# Editing a nanobody against an HPr-like protein

Our target is the catabolite repression HPr-like protein/phosphocarrier protein from Salipaludibacillus.

Target sequence: MEKKLMFCIPKGGFTVRESLEFVNFNSSFECEVSVVKNNRTINAKSILGTLSLLSTSKSGEELMIHLNGEDAEYASQQIARFIDKKITKANSKLDFSKPVESWL

Starting nanobody: QVQLQESGGGLVQAGGSLRLSCAASGSLSNFLSVGWYRQAPGKQRELVAVIFELGTNYADSVKGRFTISRDNAKNTVYLQMDSLRPEDTAVYYCNAQLFTDNGERYWGQGTQVTVSS

The predicted pose of the binder on its target:
């Protein structure tokens, strides 16, 4: 019922639009979804908290996503794919050496 | 201002397939998400599937049987429903959330799906 997912902030970071999409995507799952950076834990279903955290995060920084609930395994897989697609979109000009699906 | 029109509902036997369409009056790029909800008689409206630019989600009861997709050129979102069961019988509603600060949501009028045993 508990899952942890690590990811790096992709090239170019998260825009306001991308952060809103991320929050609403997280909100479509029943489990609790939190973003942890350093000693801060933010409800990843909260627009204000998540925007604040992501706007102060730079490309390459690591964040943890903490999931707790019955759908946590499924949600972690879908959020990882979401992040993979964001990474692929950010790198689309330069890196064709590794398909995103192998990352999961 | 934004209008959503569902189509593709009907009567089908268990094990059969249907494809629902949700045509939007504006560009799909204006939406944060587009989804399908359903409501059976005497039940609460529940999420079936939702599509974002970078992700999709499905209710547990439909995973592996239903597929949501979008066609930006036609401003249309589809729900492919395979391996239908009598418990899938409901009115299916399209819902779109605008990509604006207030996150306005728009609902279609619904399309009936009836699955006979």
């Amino acid at each position: 019922m508990e899952k942890k997912l690590m990811f790096c902030i992709p090239k170019g970071g998260f825009t306001v639009r991308e952060s809103l999409e991320f929050v609403n995507f997280n909100s479509s799952f029943e489990c609790e979804v939190s973003v942890v950076k350093n000693n801060r834990t933010i409800n990843a279903k909260s627009i204000l908290g998540t925007l604040s955290l992501l706007s102060t995060s730079k490309s390459g920084e690591e964040l943890m996503i903490h999931l707790n609930g019955e759908d946590a395994e499924y949600a972690s897989q879908q959020i990882a794919r979401f992040i993979d697609k964001k990474i692929t979109k950010a790198n689309s000009k330069l890196d064709f050496s590794k398909p995103v699906e192998s990352w999961l | 201002q934004v209008q959503l029109q569902e189509s593709g509902g009907g009567l089908v036997q268990a094990g059969g397939s249907l494809r629902l369409s949700c045509a939007a009056s504006g560009s799909l790029s204006n939406f944060l998400s587009v989804g399908w909800y359903r409501q059976a008689p005497g039940k609460q409206r529940e999420l079936v599937a939702v599509i974002f630019e970078l992700g999709t989600n499905y209710a547990d009861s439909v995973k592996g049987r239903f597929t949501i997709s979008r066609d930006n050129a036609k401003n249309t979102v589809y729900l492919q429903m395979d391996s239908l069961r009598p418990e899938d019988t409901a009115v299916y509603y399209c819902n779109a959330q605008l990509f604006t600060d207030n996150g306005e949501r728009y609902w279609g009028q619904g399309t009936q799906v009836t699955v006979s045993s």

Every structure and binding outcome here is computed, not measured.

## 1. F99->A

We begin in the binder's CDR3, numbering each chain sequentially. Here is the binder carrying F99->A, which is predicted to outperform the starting design in binding the target.

The phenylalanine rests against target R17 and L20, whereas alanine only grazes R17. Meanwhile, binder F31 gains a backbone hydrogen bond to R17. Removing the ring may let that arginine settle against CDR1. We keep the edit, and this mutant becomes the current lead.

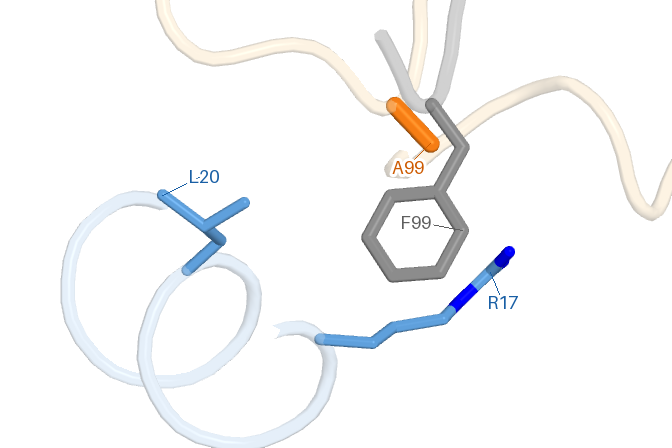
F99->A beside target R17 and L20, with the old side chain gray, the new one orange and target residues blue. Dashes in these pictures mark polar contacts in a single prediction; the text counts only contacts that most of the models share.

## 2. L32->F

So, the L32->F mutant versus the current lead: the mutant is predicted to bind far more weakly.

In CDR1, the leucine nestles against L20, E21 and N24 on a target helix. With phenylalanine, the binder has no reliable placement. We can infer that a broad, rigid ring fits poorly where the smaller, branched leucine sits. We keep leucine.

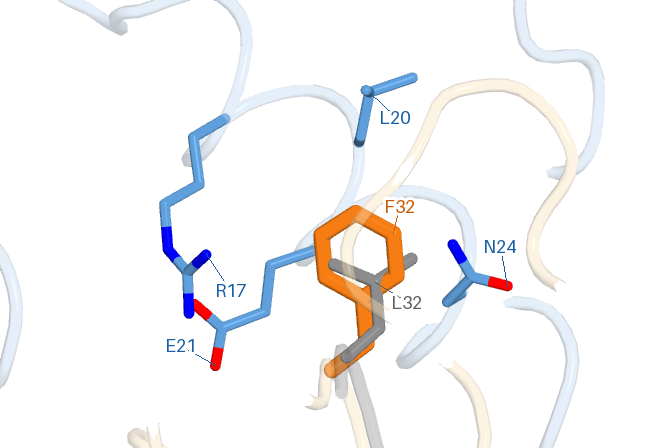
L32->F with target R17, L20, E21 and N24.

## 3. F52->L and L54->F

Taken together, F52->L and L54->F appear to strongly disfavor binding in the prediction.

In the lead's CDR2, F52 lies against target E21, N24 and F25. Binder L54 contacts target F82 and K86, and its backbone hydrogen-bonds to E21. Swapping the two side chains leaves the complex uncertain. The loop's composition is identical, so where each shape sits seems to matter. Neither edit stays.

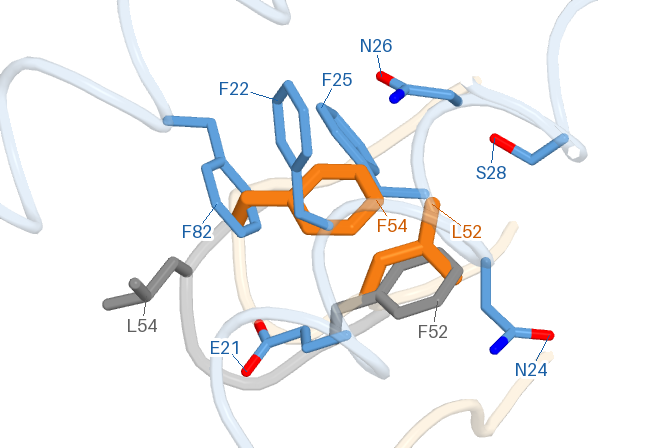
F52->L and L54->F, overlaid on the lead's pose, with target E21, F22, N24, F25, N26, S28 and F82.

## 4. L32->F and E53->D

After L32->F and E53->D, we expect a large loss in affinity relative to the current lead.

Binder E53, in CDR2, forms a salt bridge with target K89 and a backbone hydrogen bond to target E21, whose like charge lies close by. Aspartate keeps the charge with less reach, which might strain the bridge. But we have no trustworthy pose, and L32->F is already very damaging alone, so we cannot judge aspartate. We discard both.

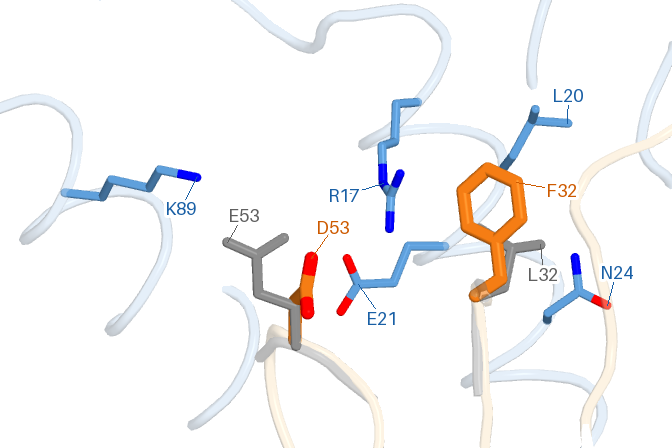
L32->F and E53->D, overlaid on the lead's pose, with target R17, L20, E21, N24 and K89.

## 5. L32->F and Q97->N

Here is the binder carrying L32->F and Q97->N, which falls far short of the current lead in predicted binding.

Both original residues meet target N24: L32 through packing, and Q97, from CDR3, through a hydrogen bond. The shorter asparagine might not span that distance. Again, though, the binder cannot be placed with confidence, and L32->F could account for the loss. The lead stands.

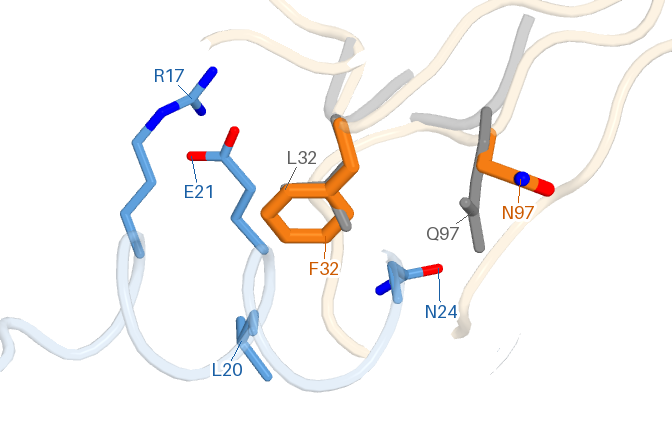
L32->F and Q97->N with target R17, L20, E21 and N24.

## 6. F31->Y and D101->I

So, the mutant with F31->Y and D101->I versus the current lead: the mutant is predicted to bind more tightly.

Binder position 31 keeps its backbone hydrogen bond to target R17. In CDR3, D101 just brushes target I47, and isoleucine brushes both I47 and L20. Replacing a charge with a hydrocarbon plausibly suits these nonpolar neighbors, although the contacts are light and we cannot credit either edit separately. Both go forward in the new lead.

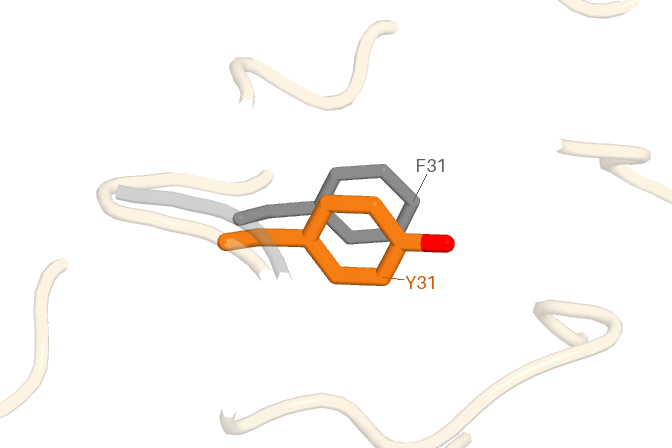
F31->Y, with no target residue near enough to be drawn.

## 7. S29->D and T56->I

Taken as a pair, S29->D and T56->I appear to favor binding in the model.

In CDR1, aspartate retains serine's backbone hydrogen bond to target R17, and its negative charge may complement the arginine. In CDR2, isoleucine skims target F25, Y74 and Q78, just as threonine does.

The new contacts arise nearby: binder L54 now packs against target E21, and binder Y58 makes a backbone hydrogen bond to target Y74. Perhaps CDR2 seats more snugly, though either edit could be responsible. Both join the lead.

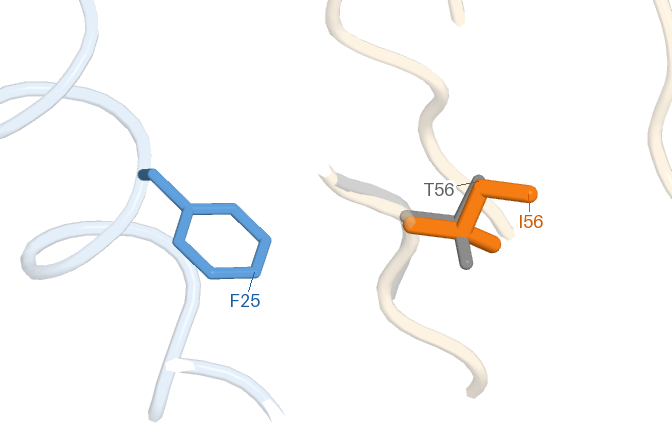
T56->I beside target F25.

## 8. Y31->I and E53->I

After Y31->I and E53->I, the binder is expected to show a steep drop in affinity relative to the current lead.

No dependable pose emerges. Isoleucine at binder position 53 removes the like charge near target E21, but cannot form the salt bridge to K89. It also branches close to the backbone, which might disturb the hydrogen bonds from these two positions to target R17 and E21. We cannot separate these possibilities, and keep neither edit.

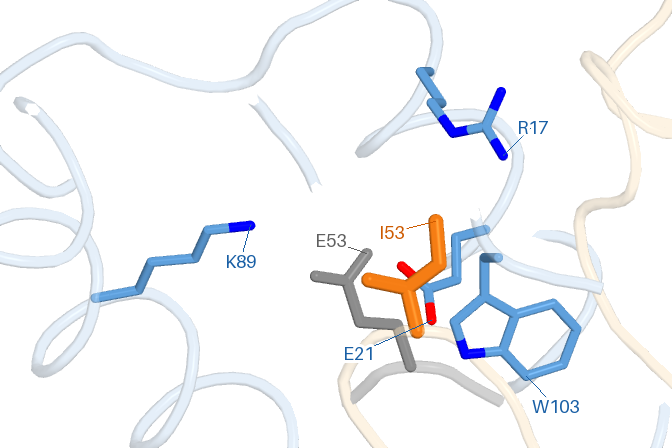
E53->I with target R17, E21, K89 and W103.

## 9. L54->Y and Y58->F

Here is the binder carrying L54->Y and Y58->F, which underperforms the current lead in modelled binding.

Both positions keep their backbone hydrogen bonds. Like leucine, Y54 contacts target F82, K85 and K86. It also reaches E18 and K89 and hydrogen-bonds to E18, while binder Q97 gains packing against target N24.

The added contacts do not explain the loss. Tyrosine does give up leucine's packing against target E21, which may matter, as may the missing hydroxyl at binder position 58. We stay with the lead.

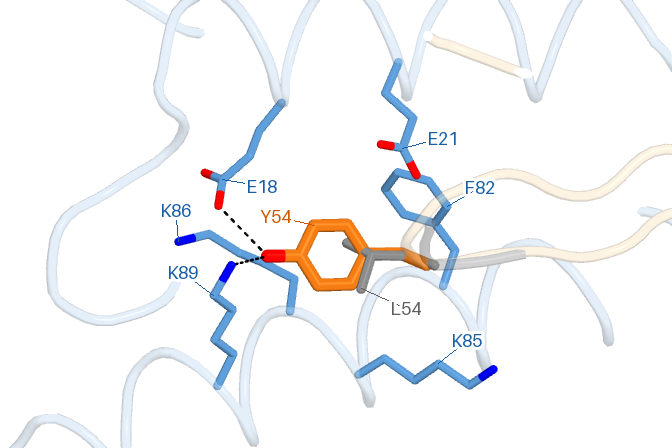
L54->Y among target E18, E21, F82, K85, K86 and K89.

## 10. L54->R and I56->Y

So, L54->R with I56->Y versus the current lead: the mutant's computed binding is much weaker.

With no convincing pose, we reason from the lead. Arginine would bring positive charge beside target K85 and K86, where leucine offers a neutral surface. Tyrosine might crowd target F25, Y74 and Q78, which I56 only skims. Either could hurt, and both are dropped.

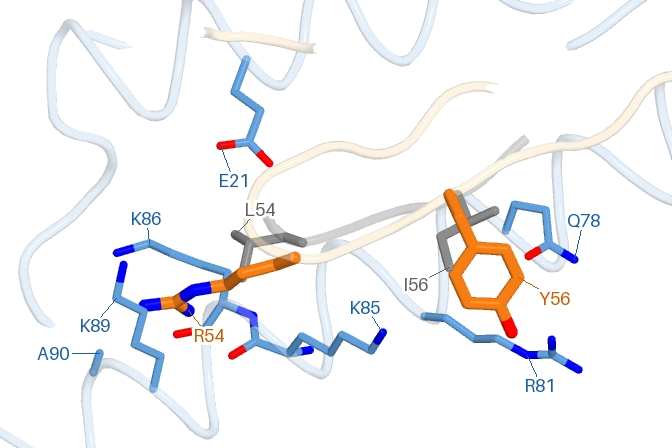
L54->R and I56->Y, overlaid on the lead's pose, with target E21, Q78, R81, K85, K86, K89 and A90.

## 11. V50->E and F52->W

Taken together, V50->E and F52->W appear to weigh heavily against predicted binding.

Binder V50, in CDR2, lightly touches target S28, and glutamate could put a poorly solvated charge there. Tryptophan may be too large for the place F52 occupies against target E21, N24 and F25. The mutant's position is unresolved, so both ideas remain guesses. The lead is unchanged.

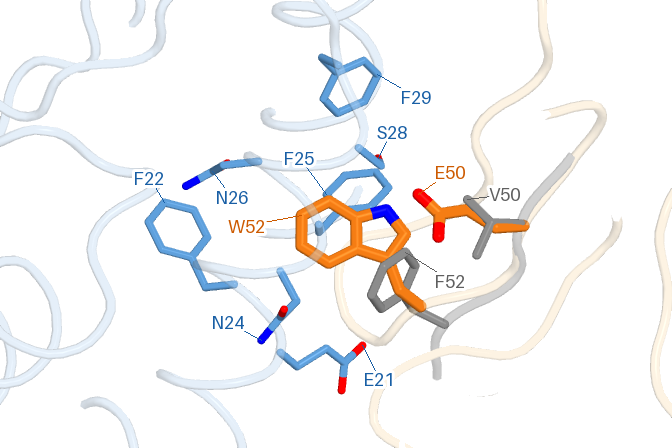
V50->E and F52->W, overlaid on the lead's pose, with target E21, F22, N24, F25, N26, S28 and F29.

## 12. F52->Q and N57->Y

After F52->Q and N57->Y, predicted affinity falls far below that of the current lead.

Glutamine replaces the binder's packing ring with a flexible, polar chain. Binder N57, also in CDR2, hydrogen-bonds to both the backbone and side chain of target S28, and leans against S28 and F29. Tyrosine is unlikely to reproduce that compact amide's geometry. We get no credible complex, and set both edits aside.

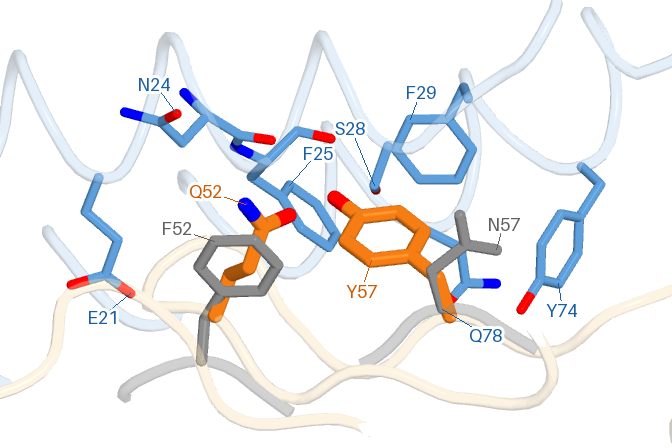
F52->Q and N57->Y, overlaid on the lead's pose, with target E21, N24, F25, S28, F29, Y74 and Q78.

## 13. L54->F and I56->V

Here is the binder carrying L54->F and I56->V, which is predicted to bind less well than the current lead.

Valine keeps isoleucine's light contacts, and binder I101 shifts its packing from target L20 to I47. F54 retains the backbone hydrogen bond and adds target K89 to its contacts, but stops packing against E21. That echoes Y54, suggesting that rings fit here less well than leucine, although neither is tested alone. We keep the lead.

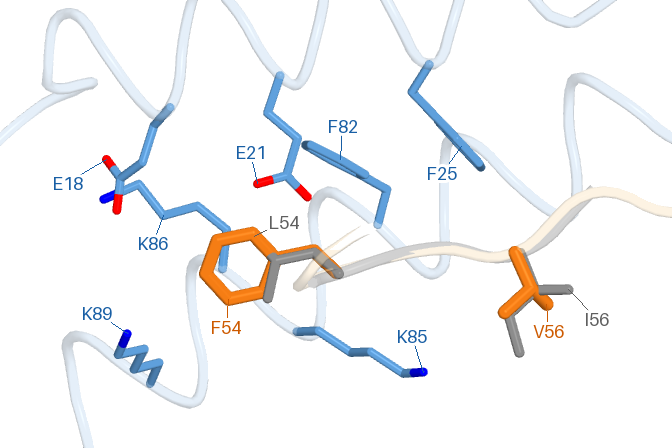
L54->F and I56->V with target E18, E21, F25, F82, K85, K86 and K89.

## 14. Y31->F and T100->S

So, Y31->F with T100->S versus the current lead: they are predicted to bind about equally.

Binder position 31 holds its backbone hydrogen bond to target R17 with either ring, and position 100, in CDR3, still grazes target L20. The tyrosine hydroxyl seems dispensable. That hints that D101->I matters more in mutant 6, though T100->S clouds the comparison. The lead stays.

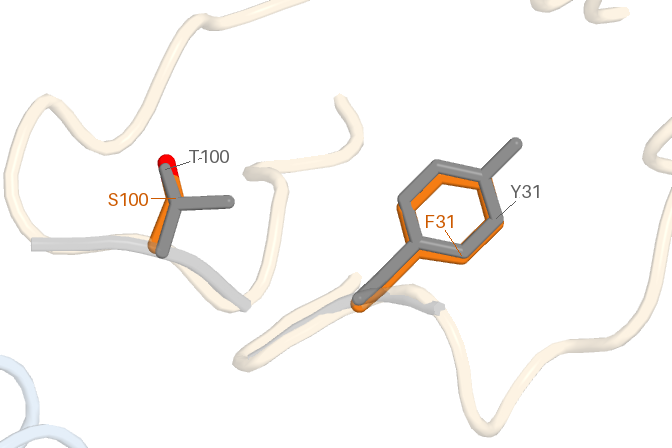
Y31->F and T100->S, with no target residue near enough to be drawn.

## 15. N57->F

Taken on its own, N57->F appears to sharply disfavor binding in the prediction.

Phenylalanine cannot make asparagine's hydrogen bonds to target S28, and the model finds no secure placement. Target F29 might seem an inviting partner for a ring, but this single edit suggests that the site needs a small polar group, consistent with the mutant containing N57->Y. We retain asparagine.

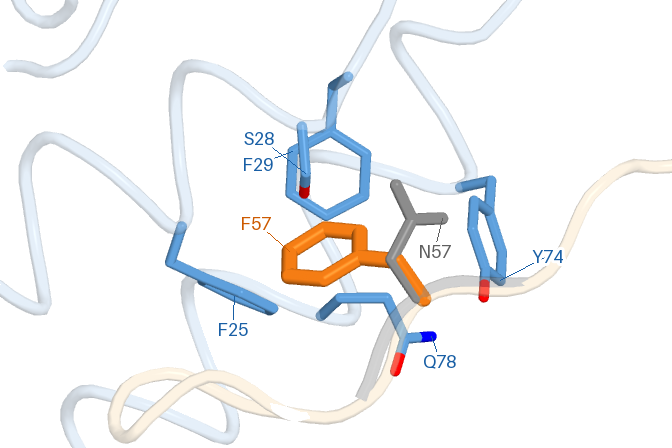
N57->F, overlaid on the lead's pose, with target F25, S28, F29, Y74 and Q78.

## 16. L54->A and I56->V

After L54->A and I56->V, we expect much lower affinity than the current lead has.

Alanine keeps the backbone hydrogen bond to target E21 and still meets F82 and K85, but loses packing against E21 and K86. Valine's contacts remain light. Mutant 13 also carries I56->V and loses less, so alanine fares worse than phenylalanine at binder position 54, probably because it leaves space unfilled. Neither edit is kept.

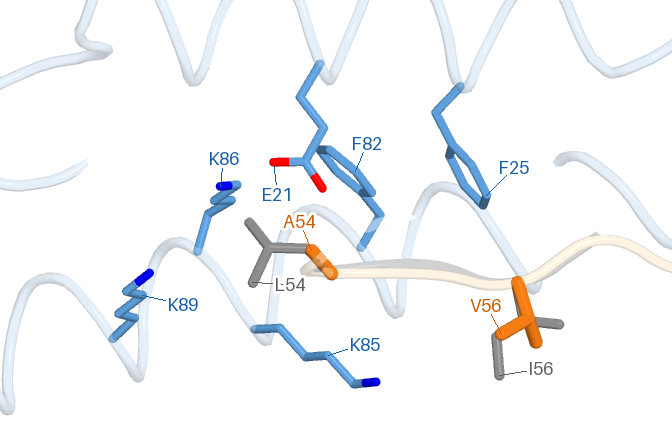
L54->A and I56->V with target E21, F25, F82, K85, K86 and K89.

## 17. F52->S

Here is the binder carrying F52->S, which trails far behind the current lead in predicted binding.

Small, polar serine probably cannot replace the ring's broad contact with target E21, N24 and F25, and no well-defined pose results. This edit isolates the importance of F52. The mutants with leucine, tryptophan and glutamine here agree, though each has a second edit. We keep phenylalanine.

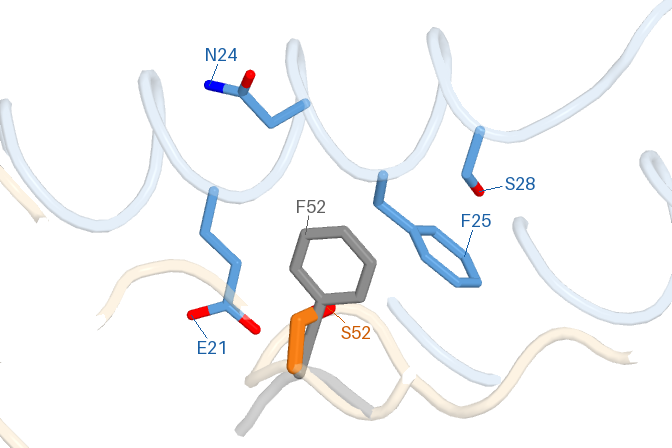
F52->S, overlaid on the lead's pose, with target E21, N24, F25 and S28.

## What this target wants

Our best design is mutant 7, carrying S29->D, F31->Y, T56->I, F99->A and D101->I. It is predicted to bind far better than the start, with a confidently modelled interface.

Its sequence: QVQLQESGGGLVQAGGSLRLSCAASGSLDNYLSVGWYRQAPGKQRELVAVIFELGINYADSVKGRFTISRDNAKNTVYLQMDSLRPEDTAVYYCNAQLATINGERYWGQGTQVTVSS

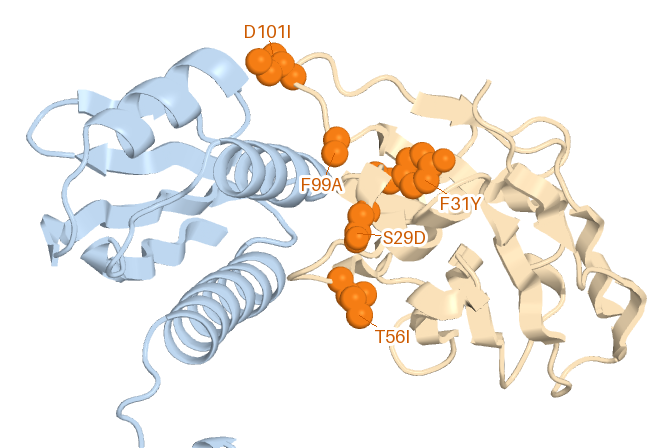
The whole final complex, with the target pale blue, the binder pale orange and side chains that differ from the start as orange spheres.

The predictions favor a closely fitted core against the target helix bearing L20, E21, N24 and F25, with leucine at binder position 32 and phenylalanine at 52. They favor a medium-sized aliphatic residue at 54, spanning target E21, F82, K85 and K86, and a small amide at 57 for target S28. The best design also retains binder E53's salt bridge to target K89 and binder Q97's hydrogen bond to target N24, though neither is tested separately.

The predicted gains come around that core. A small residue at binder position 99 helps, with target R17 meeting the CDR1 backbone. Aspartate at 29 and isoleucines at 56 and 101 arrive in favorable pairs of edits, and I101 ends up against target L20.

What should we avoid in the binder? The predictions argue most directly against phenylalanine at 32 or 57, serine at 52 and alanine at 54. Paired edits also caution against other replacements at 52, and against rings or positive charge at 54, even when a larger side chain reaches more of the target.